Designing a minibinder against putative gem-associated protein 7

The surface this binder covers, on putative gem-associated protein 7 from Aspidochirotida, combines an exposed strand edge with a helix bearing both oily and charged side chains. Every structure and outcome here comes from computation, with nothing measured at the bench.

Target sequence: MNPNVNNTDQEDRAFLRRRFLQCLVAQRNEAAVFRMHNGLVVNAKFGTMDIDFLRIHVSALETPMGIVPEAIIRTRDIISFAFPSTP

Starting binder, 93 residues: SIEEALKKVKPNTILIVILKEPDKNGGLDIPELMVVVPVPANKKQSKEQKKEAKKEAKQAIKIYTRKLPKVSEEDKKLLKALIKFLKSILKSS

Folding the sequences together gives this model.
């Protein structure tokens, strides 16, 4: 085990985690666009993400069958999600 | 694909990319599995907030660059695309 590598790795992980969580908190209840592995693009309001990062809780999920008031999207099904800026 | 999704991201967007399933091992940890693209999405950001966002993006680039030689070829493609995108955001500000 290289002590220098471990220190830098822990600092790097803490930086990325803090930046990620701060971003999610700032985007609570904001509209998001989810790009799915199956090629679908879905719109919903971002709520929160579970602490294990496996599930994302959303509201007002737009589907071809209508709006789903509350839903859970599995992280494994998502390529990316984006919060477009509003003017 | 992730490369395609990154090409479609517009300026002033906060993009979160899921590089790998969170339980996967192989060179990227959980915080690195869900990458935040630090684009100023808030139109009311102060000068100090913009400076801080740039510092965080620069540090993220350093971190991902350090990881390039330690990861698989598949993960290298993902990290290189992300690094390129982060650098383009810094140039635009």

Initially, the binder's first strand pairs with the target's Ile79 to Phe83, while its second strand and second helix lie against the target helix. All substitutions are in the binder, and each mutant is built from and compared with the best design so far.

1. Problem: Is Ile14Glu/Pro31Ile/Glu32Trp harmful or helpful? Solution: Neither, by prediction, so it is set aside. In the first strand, Glu14 keeps a backbone hydrogen bond to target Phe83 but loses isoleucine's side-chain contacts with target Cys23, Gln27 and Phe83. Ile31 leaves target Leu16, and Trp32 only grazes it. The binder shifts and gains backbone bonds to target Phe83 and Ser85, which may compensate.

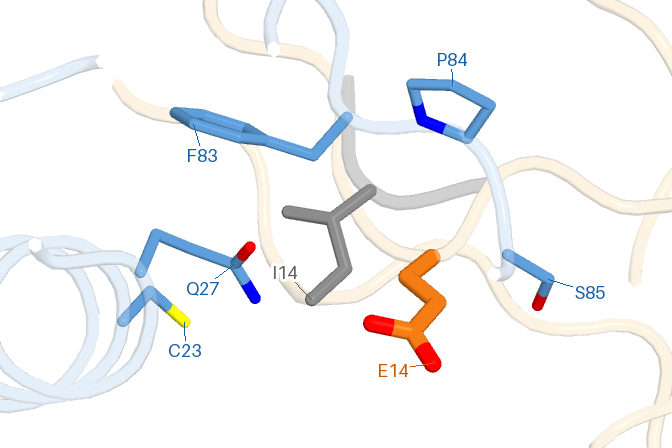
Ile14Glu near target Cys23, Gln27 and Phe83, with the old side chain gray, the new one orange and target residues blue. Throughout, dashed lines are the polar contacts of just the one model drawn; some don't hold up in repeat predictions, and the text doesn't count them.

2. Problem: True or false: Val17His/Ile30Tyr/Met34Phe binds less tightly than the best design so far. Solution: False; predicted binding is roughly equal, and nothing is kept. His17 adds a hydrogen bond to the backbone of target Ile79. Tyr30 and Phe34 meet target Phe53 and Phe20, respectively, as their predecessors do, so the aromatic rings bring no evident advantage.

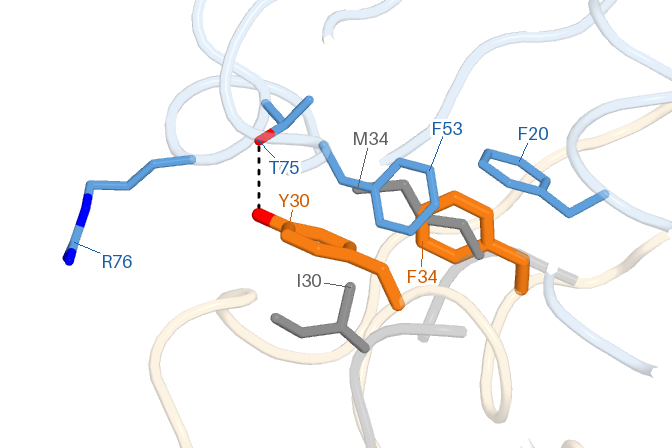
Ile30Tyr and Met34Phe near target Phe20 and Phe53, with the old binder laid onto the new pose.

3. Problem: Predict the direction in which Ser1Asn/Gln59Ile/Arg66Leu shifts affinity. Solution: Neither direction; affinity is likely unchanged, and the starting design stays. In the second helix, Ile59 extends its reach from target Phe15 to Asp12 and Leu16. Leu66 cannot form arginine's salt bridge with target Asp12, but binder Lys62 takes over, perhaps masking the loss. Asn1 makes no lasting contact.

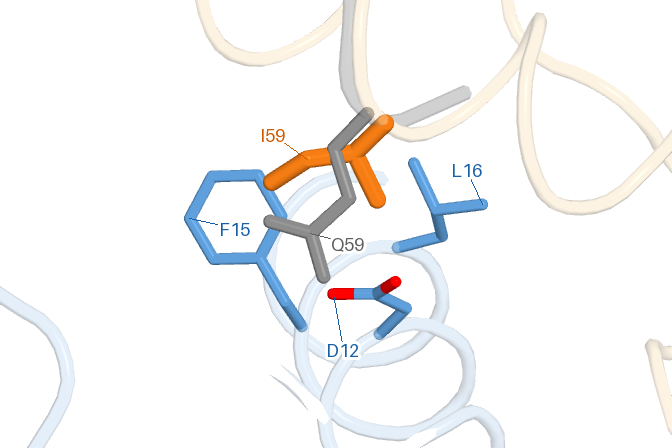
Gln59Ile near target Asp12, Phe15 and Leu16, with the old binder laid onto the new pose.

4. Problem: How would binding shift with Ala5Glu/Ile18Leu/Gln59Lys? Solution: It would probably strengthen, and all three carry forward. Glu5, in the first helix, forms a salt bridge with target Arg35, while Lys59 keeps glutamine's contact with target Phe15. Leu18 loses isoleucine's hold on target Thr75, Ile78 and Ile79, and binder Ile14 slides toward target Ser85. The new charge pair may help, but no substitution is tested alone.

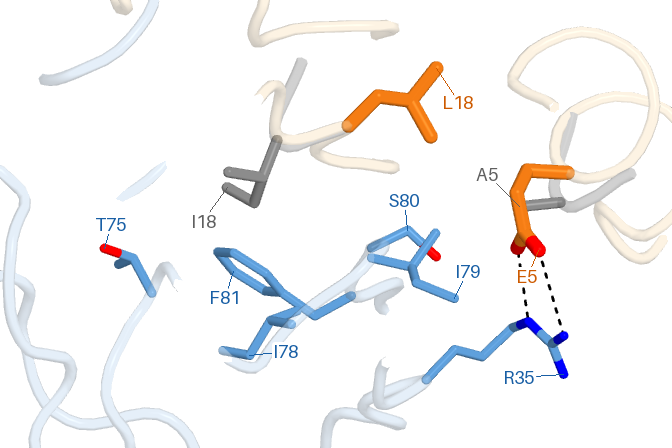
Ile18Leu and Ala5Glu near target Arg35, Thr75, Ile78 and Ile79.

5. Problem: Is Val35Trp/Lys43Ile harmful or helpful? Solution: Very harmful, the prediction suggests, and it is dropped. The mutant cannot be placed reliably on the target. Val35, in the second strand, has no stable target contact, and loop residue Lys43 only brushes target Thr86 and Pro87, so contacts do not explain this. Bulky tryptophan might disturb the binder's own fold.

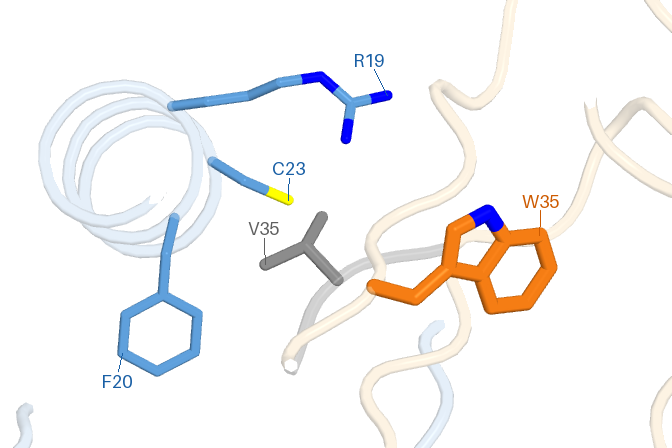
Val35Trp near target Arg19, Phe20 and Cys23.

6. Problem: True or false: Leu18His/Ala60Trp binds less tightly than the best design so far. Solution: True; predicted binding is far weaker, with no dependable pose, and the pair is discarded. Ala60 sits close to target Phe15, Leu16 and Arg19, where tryptophan may not fit. His18 also puts a polar ring in place of an oily side chain beside target Ile79.

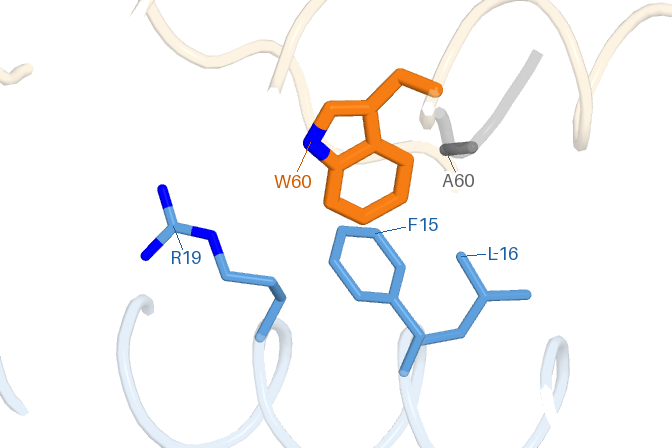
Ala60Trp near target Phe15, Leu16 and Arg19.

7. Problem: Predict the direction in which Glu5Trp/Asn12Pro/Tyr64Ala shifts affinity. Solution: Downward; affinity likely drops sharply, and none is retained. No credible complex emerges. Trp5 cannot form a salt bridge with target Arg35, Ala64 lacks the ring that covers target Leu16, and Pro12 has no backbone NH where asparagine pairs with target Ser85. Any could contribute.

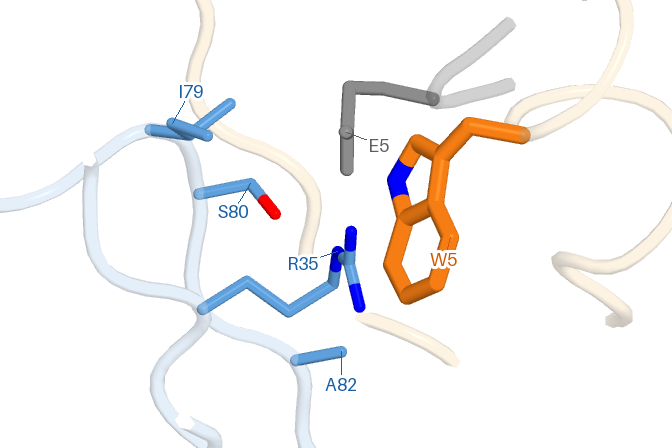
Glu5Trp near target Arg35, with the variant laid onto the earlier design's pose.

8. Problem: How would binding shift with Pro31Val/Glu56Pro? Solution: It would likely weaken, so both are left behind. Val31 trades the loop proline's contacts with target Leu16, Arg17 and Phe53 for a backbone bond to target Arg13. Pro56 still touches target Phe15, but forfeits glutamate's salt bridge with target Arg18 and may strain the binder's helix.

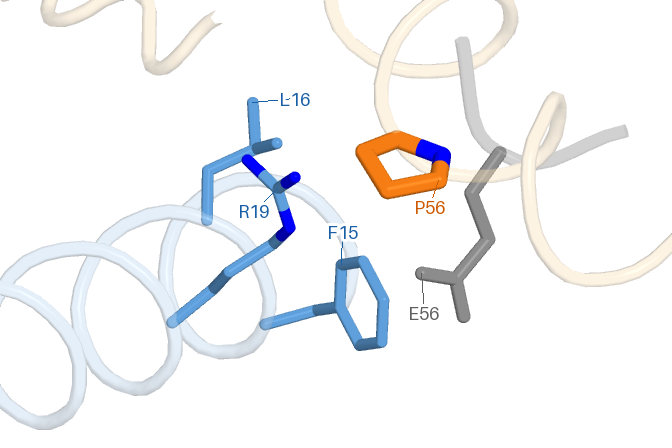
Glu56Pro near target Phe15, Leu16 and Arg19, with the old binder laid onto the new pose.

9. Problem: Is Pro38Ile/Arg66Lys harmful or helpful? Solution: Very helpful, as modelled, and both carry forward. Lys66 preserves the salt bridge with target Asp12, and Ile38 lightly touches target Arg19 where proline has no regular partner. The binder resettles: Ile14 regains target Cys23, Gln27 and Phe83, while Glu5 loses its bridge to target Arg35. Removing proline may let the second strand sit better.

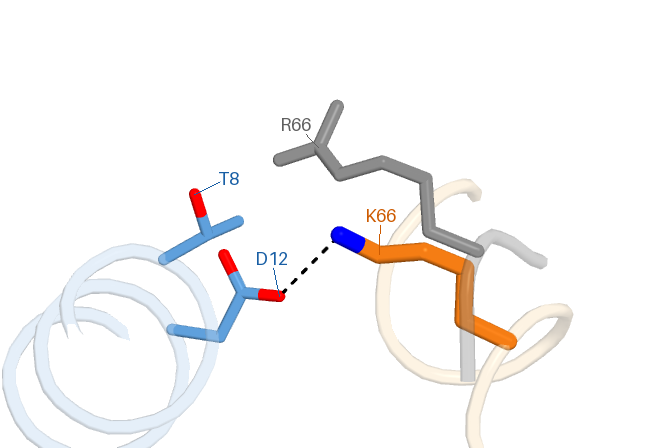
Arg66Lys near target Thr8 and Asp12.

10. Problem: True or false: Met34Ile/Val36Pro/Ala60Glu binds less tightly than the best design so far. Solution: True; it is predicted to bind far less tightly and is rejected. Ile34 keeps target Phe20 and Phe53 but loses Arg17, Pro36 stays against target Phe20, and Glu60 gains a salt bridge with target Arg19. However, the pose moves and binder Asp29 loses contact with target Arg76. Proline may distort the second strand.

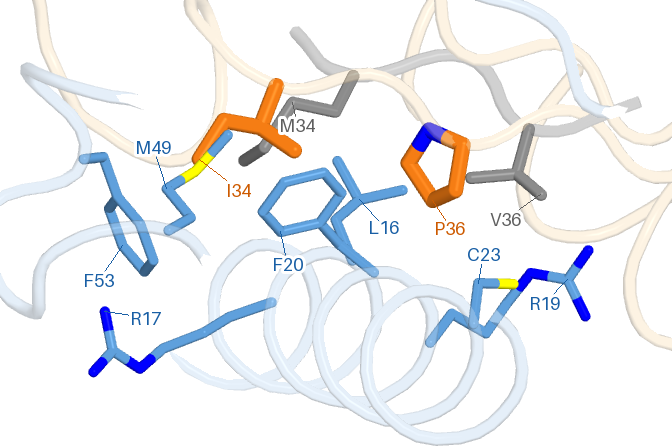
Met34Ile and Val36Pro near target Arg17, Phe20 and Phe53.

11. Problem: Predict the direction in which Asp29Gly/Pro31Gly/Val36Pro shifts affinity. Solution: Downward; affinity likely plunges, and the mutant, which finds no convincing pose, is abandoned. The glycines remove Asp29's salt bridge with target Arg76 and Pro31's contact with target Thr75, probably loosening the loop. Proline again interrupts the strand beside target Phe20.

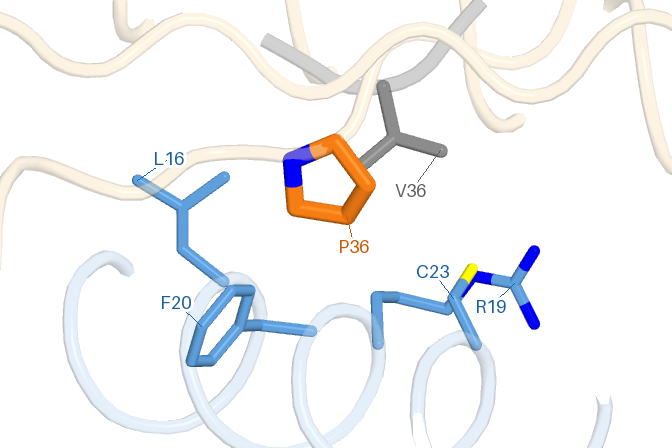
Val36Pro near target Arg19, Phe20 and Cys23.

12. Problem: How would binding shift with Thr13Arg/Ile16Leu/Ile30Val? Solution: It would likely weaken greatly, and nothing is adopted. Leu16 loses isoleucine's contact with target Phe20 and backbone bond to target Phe81. Arg13 only skims target Pro84, against which threonine rests, and Val30 moves from target Leu54 to Phe53. Threonine and isoleucine branch near the backbone and favor strands, so replacing them may loosen the pairing.

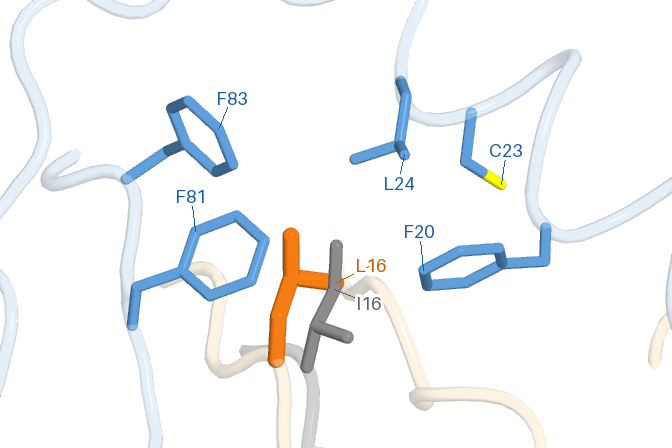
Ile16Leu near target Phe20, Phe81 and Phe83.

13. Problem: Is Leu33Phe/Ala57Leu/Lys66Arg harmful or helpful? Solution: Harmful, according to the prediction, so it goes no further. Phe33 loses leucine's faint contact with target Leu16, Leu57 stays marginal to target Arg19, and Arg66 still bridges to target Asp12. The likelier cost lies elsewhere, as binder Asp29 and Pro31 release target Arg76 and Thr75.

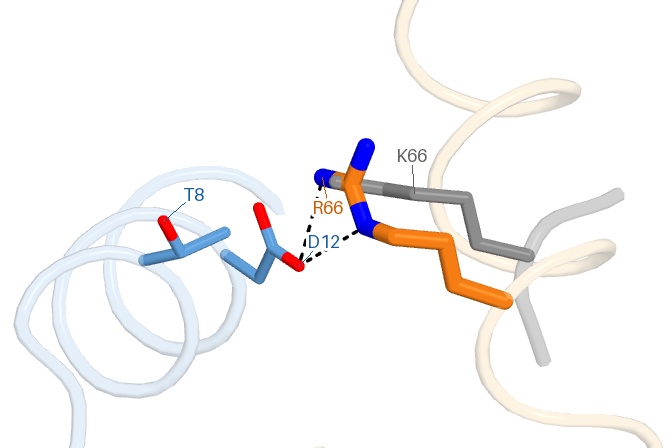
Lys66Arg near target Thr8 and Asp12.

14. Problem: True or false: Asp29Ser/Tyr64Phe binds less tightly than the best design so far. Solution: True; computed binding is much weaker, and neither is kept. Uncharged Ser29 loses the salt bridge with target Arg76, and binder Pro31 leaves target Thr75. Phe64 still covers target Leu16, which points toward the loop, though the missing tyrosine hydroxyl could also matter.

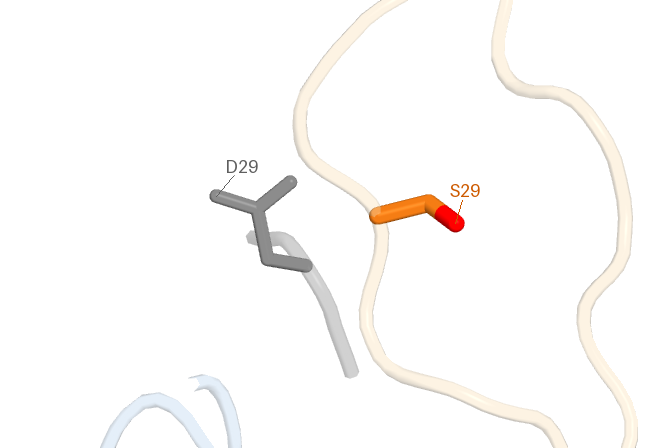
Asp29Ser, with the old binder laid onto the new pose and no target residue close enough to draw.

15. Problem: Predict the direction in which Lys24Glu/Lys59His/Ile63Asn shifts affinity. Solution: Downward; affinity likely falls steeply, with no trustworthy pose, and the mutant is dropped. Glu24 removes a positive charge near target Arg13, which seems favorable. But polar Asn63 replaces an isoleucine nestled against target Asp12, Phe15 and Leu16, and His59 alters another Phe15 contact. Losing that oily cover plausibly dominates.

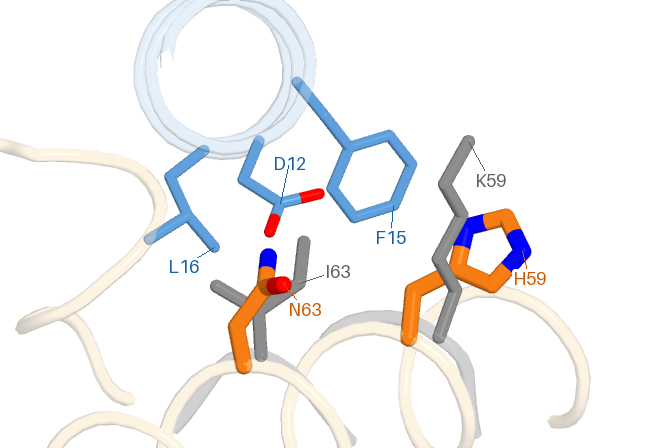
Ile63Asn and Lys59His near target Asp12, Phe15 and Leu16, with the variant laid onto the earlier design's pose.

16. Problem: How would binding shift with Lys24Tyr/Lys66Arg? Solution: It would likely weaken markedly, so the pair is set aside. Tyr24 removes the like-charge encounter with target Arg13 but finds no partner, and Arg66 keeps the bridge to target Asp12. Binder Asp29 switches from target Arg76 to Arg13, and Pro31 leaves target Thr75, again suggesting that this loop's placement matters.

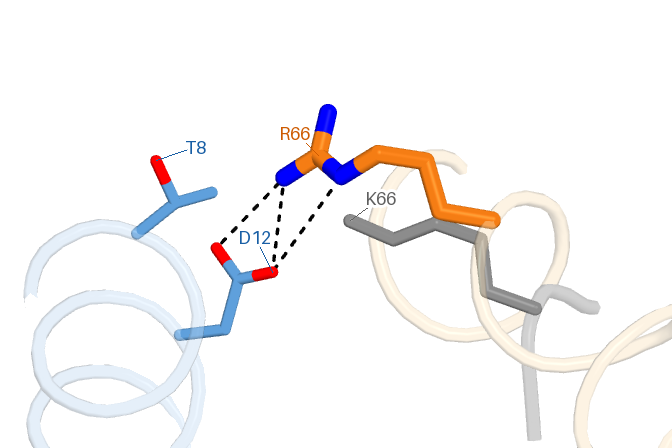
Lys66Arg near target Thr8 and Asp12.

17. Problem: Is Asn12Gly/Met34Ile/Glu56Asp harmful or helpful? Solution: Helpful, in the model, and all three are kept. Gly12 forms backbone hydrogen bonds with target Thr86, which asparagine merely touches. Ile34 retains target Phe20 and Phe53, and shorter Asp56 moves the salt bridge from target Arg18 to Arg19. Binder Val36 and Tyr64 also gain hydrogen bonds to that arginine. These links may share the credit, and Ile34 looks an unlikely sole cause of mutant 10's decline.

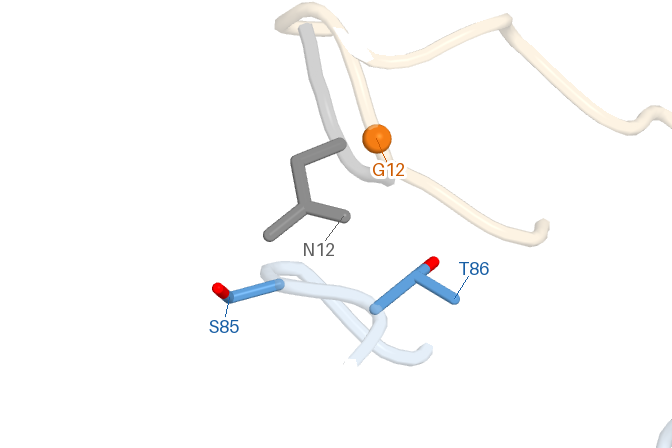
Asn12Gly near target Ser85 and Thr86.

The best design overall is mutant 17, predicted to bind far better than the start. It carries Ala5Glu/Asn12Gly/Ile18Leu/Met34Ile/Pro38Ile/Glu56Asp/Gln59Lys/Arg66Lys.

Final sequence: SIEEELKKVKPGTILIVLLKEPDKNGGLDIPELIVVVIVPANKKQSKEQKKEAKKDAKKAIKIYTKKLPKVSEEDKKLLKALIKFLKSILKSS

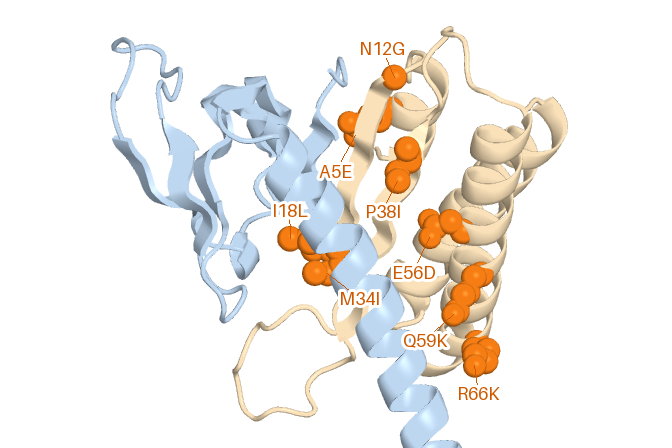
The whole final complex, with the target pale blue, the binder pale orange and side chains that differ from the start as orange spheres.

The predictions favor a binder strand whose backbone pairs with target Ile79, Phe81, Phe83 and Thr86, here through Leu18, Ile16, Ile14 and Gly12. They favor oily side chains at binder positions 16, 34 and 36 around target Phe20, at 14 and 38 against target Cys23, and Ile63 and Tyr64 over the target's Phe15 and Leu16 patch. Around these, they favor opposite charges: binder Asp29 with target Arg76, Asp56 with Arg19, and Lys66 with Asp12.

The predictions disfavor mutants with proline at binder positions 12, 36 or 56, tryptophan at 35 or 60, leucine at 16, asparagine at 63, or changes that pull the Asp29 loop from target Thr75 and Arg76. Because substitutions always come in groups, each single-position preference remains an inference.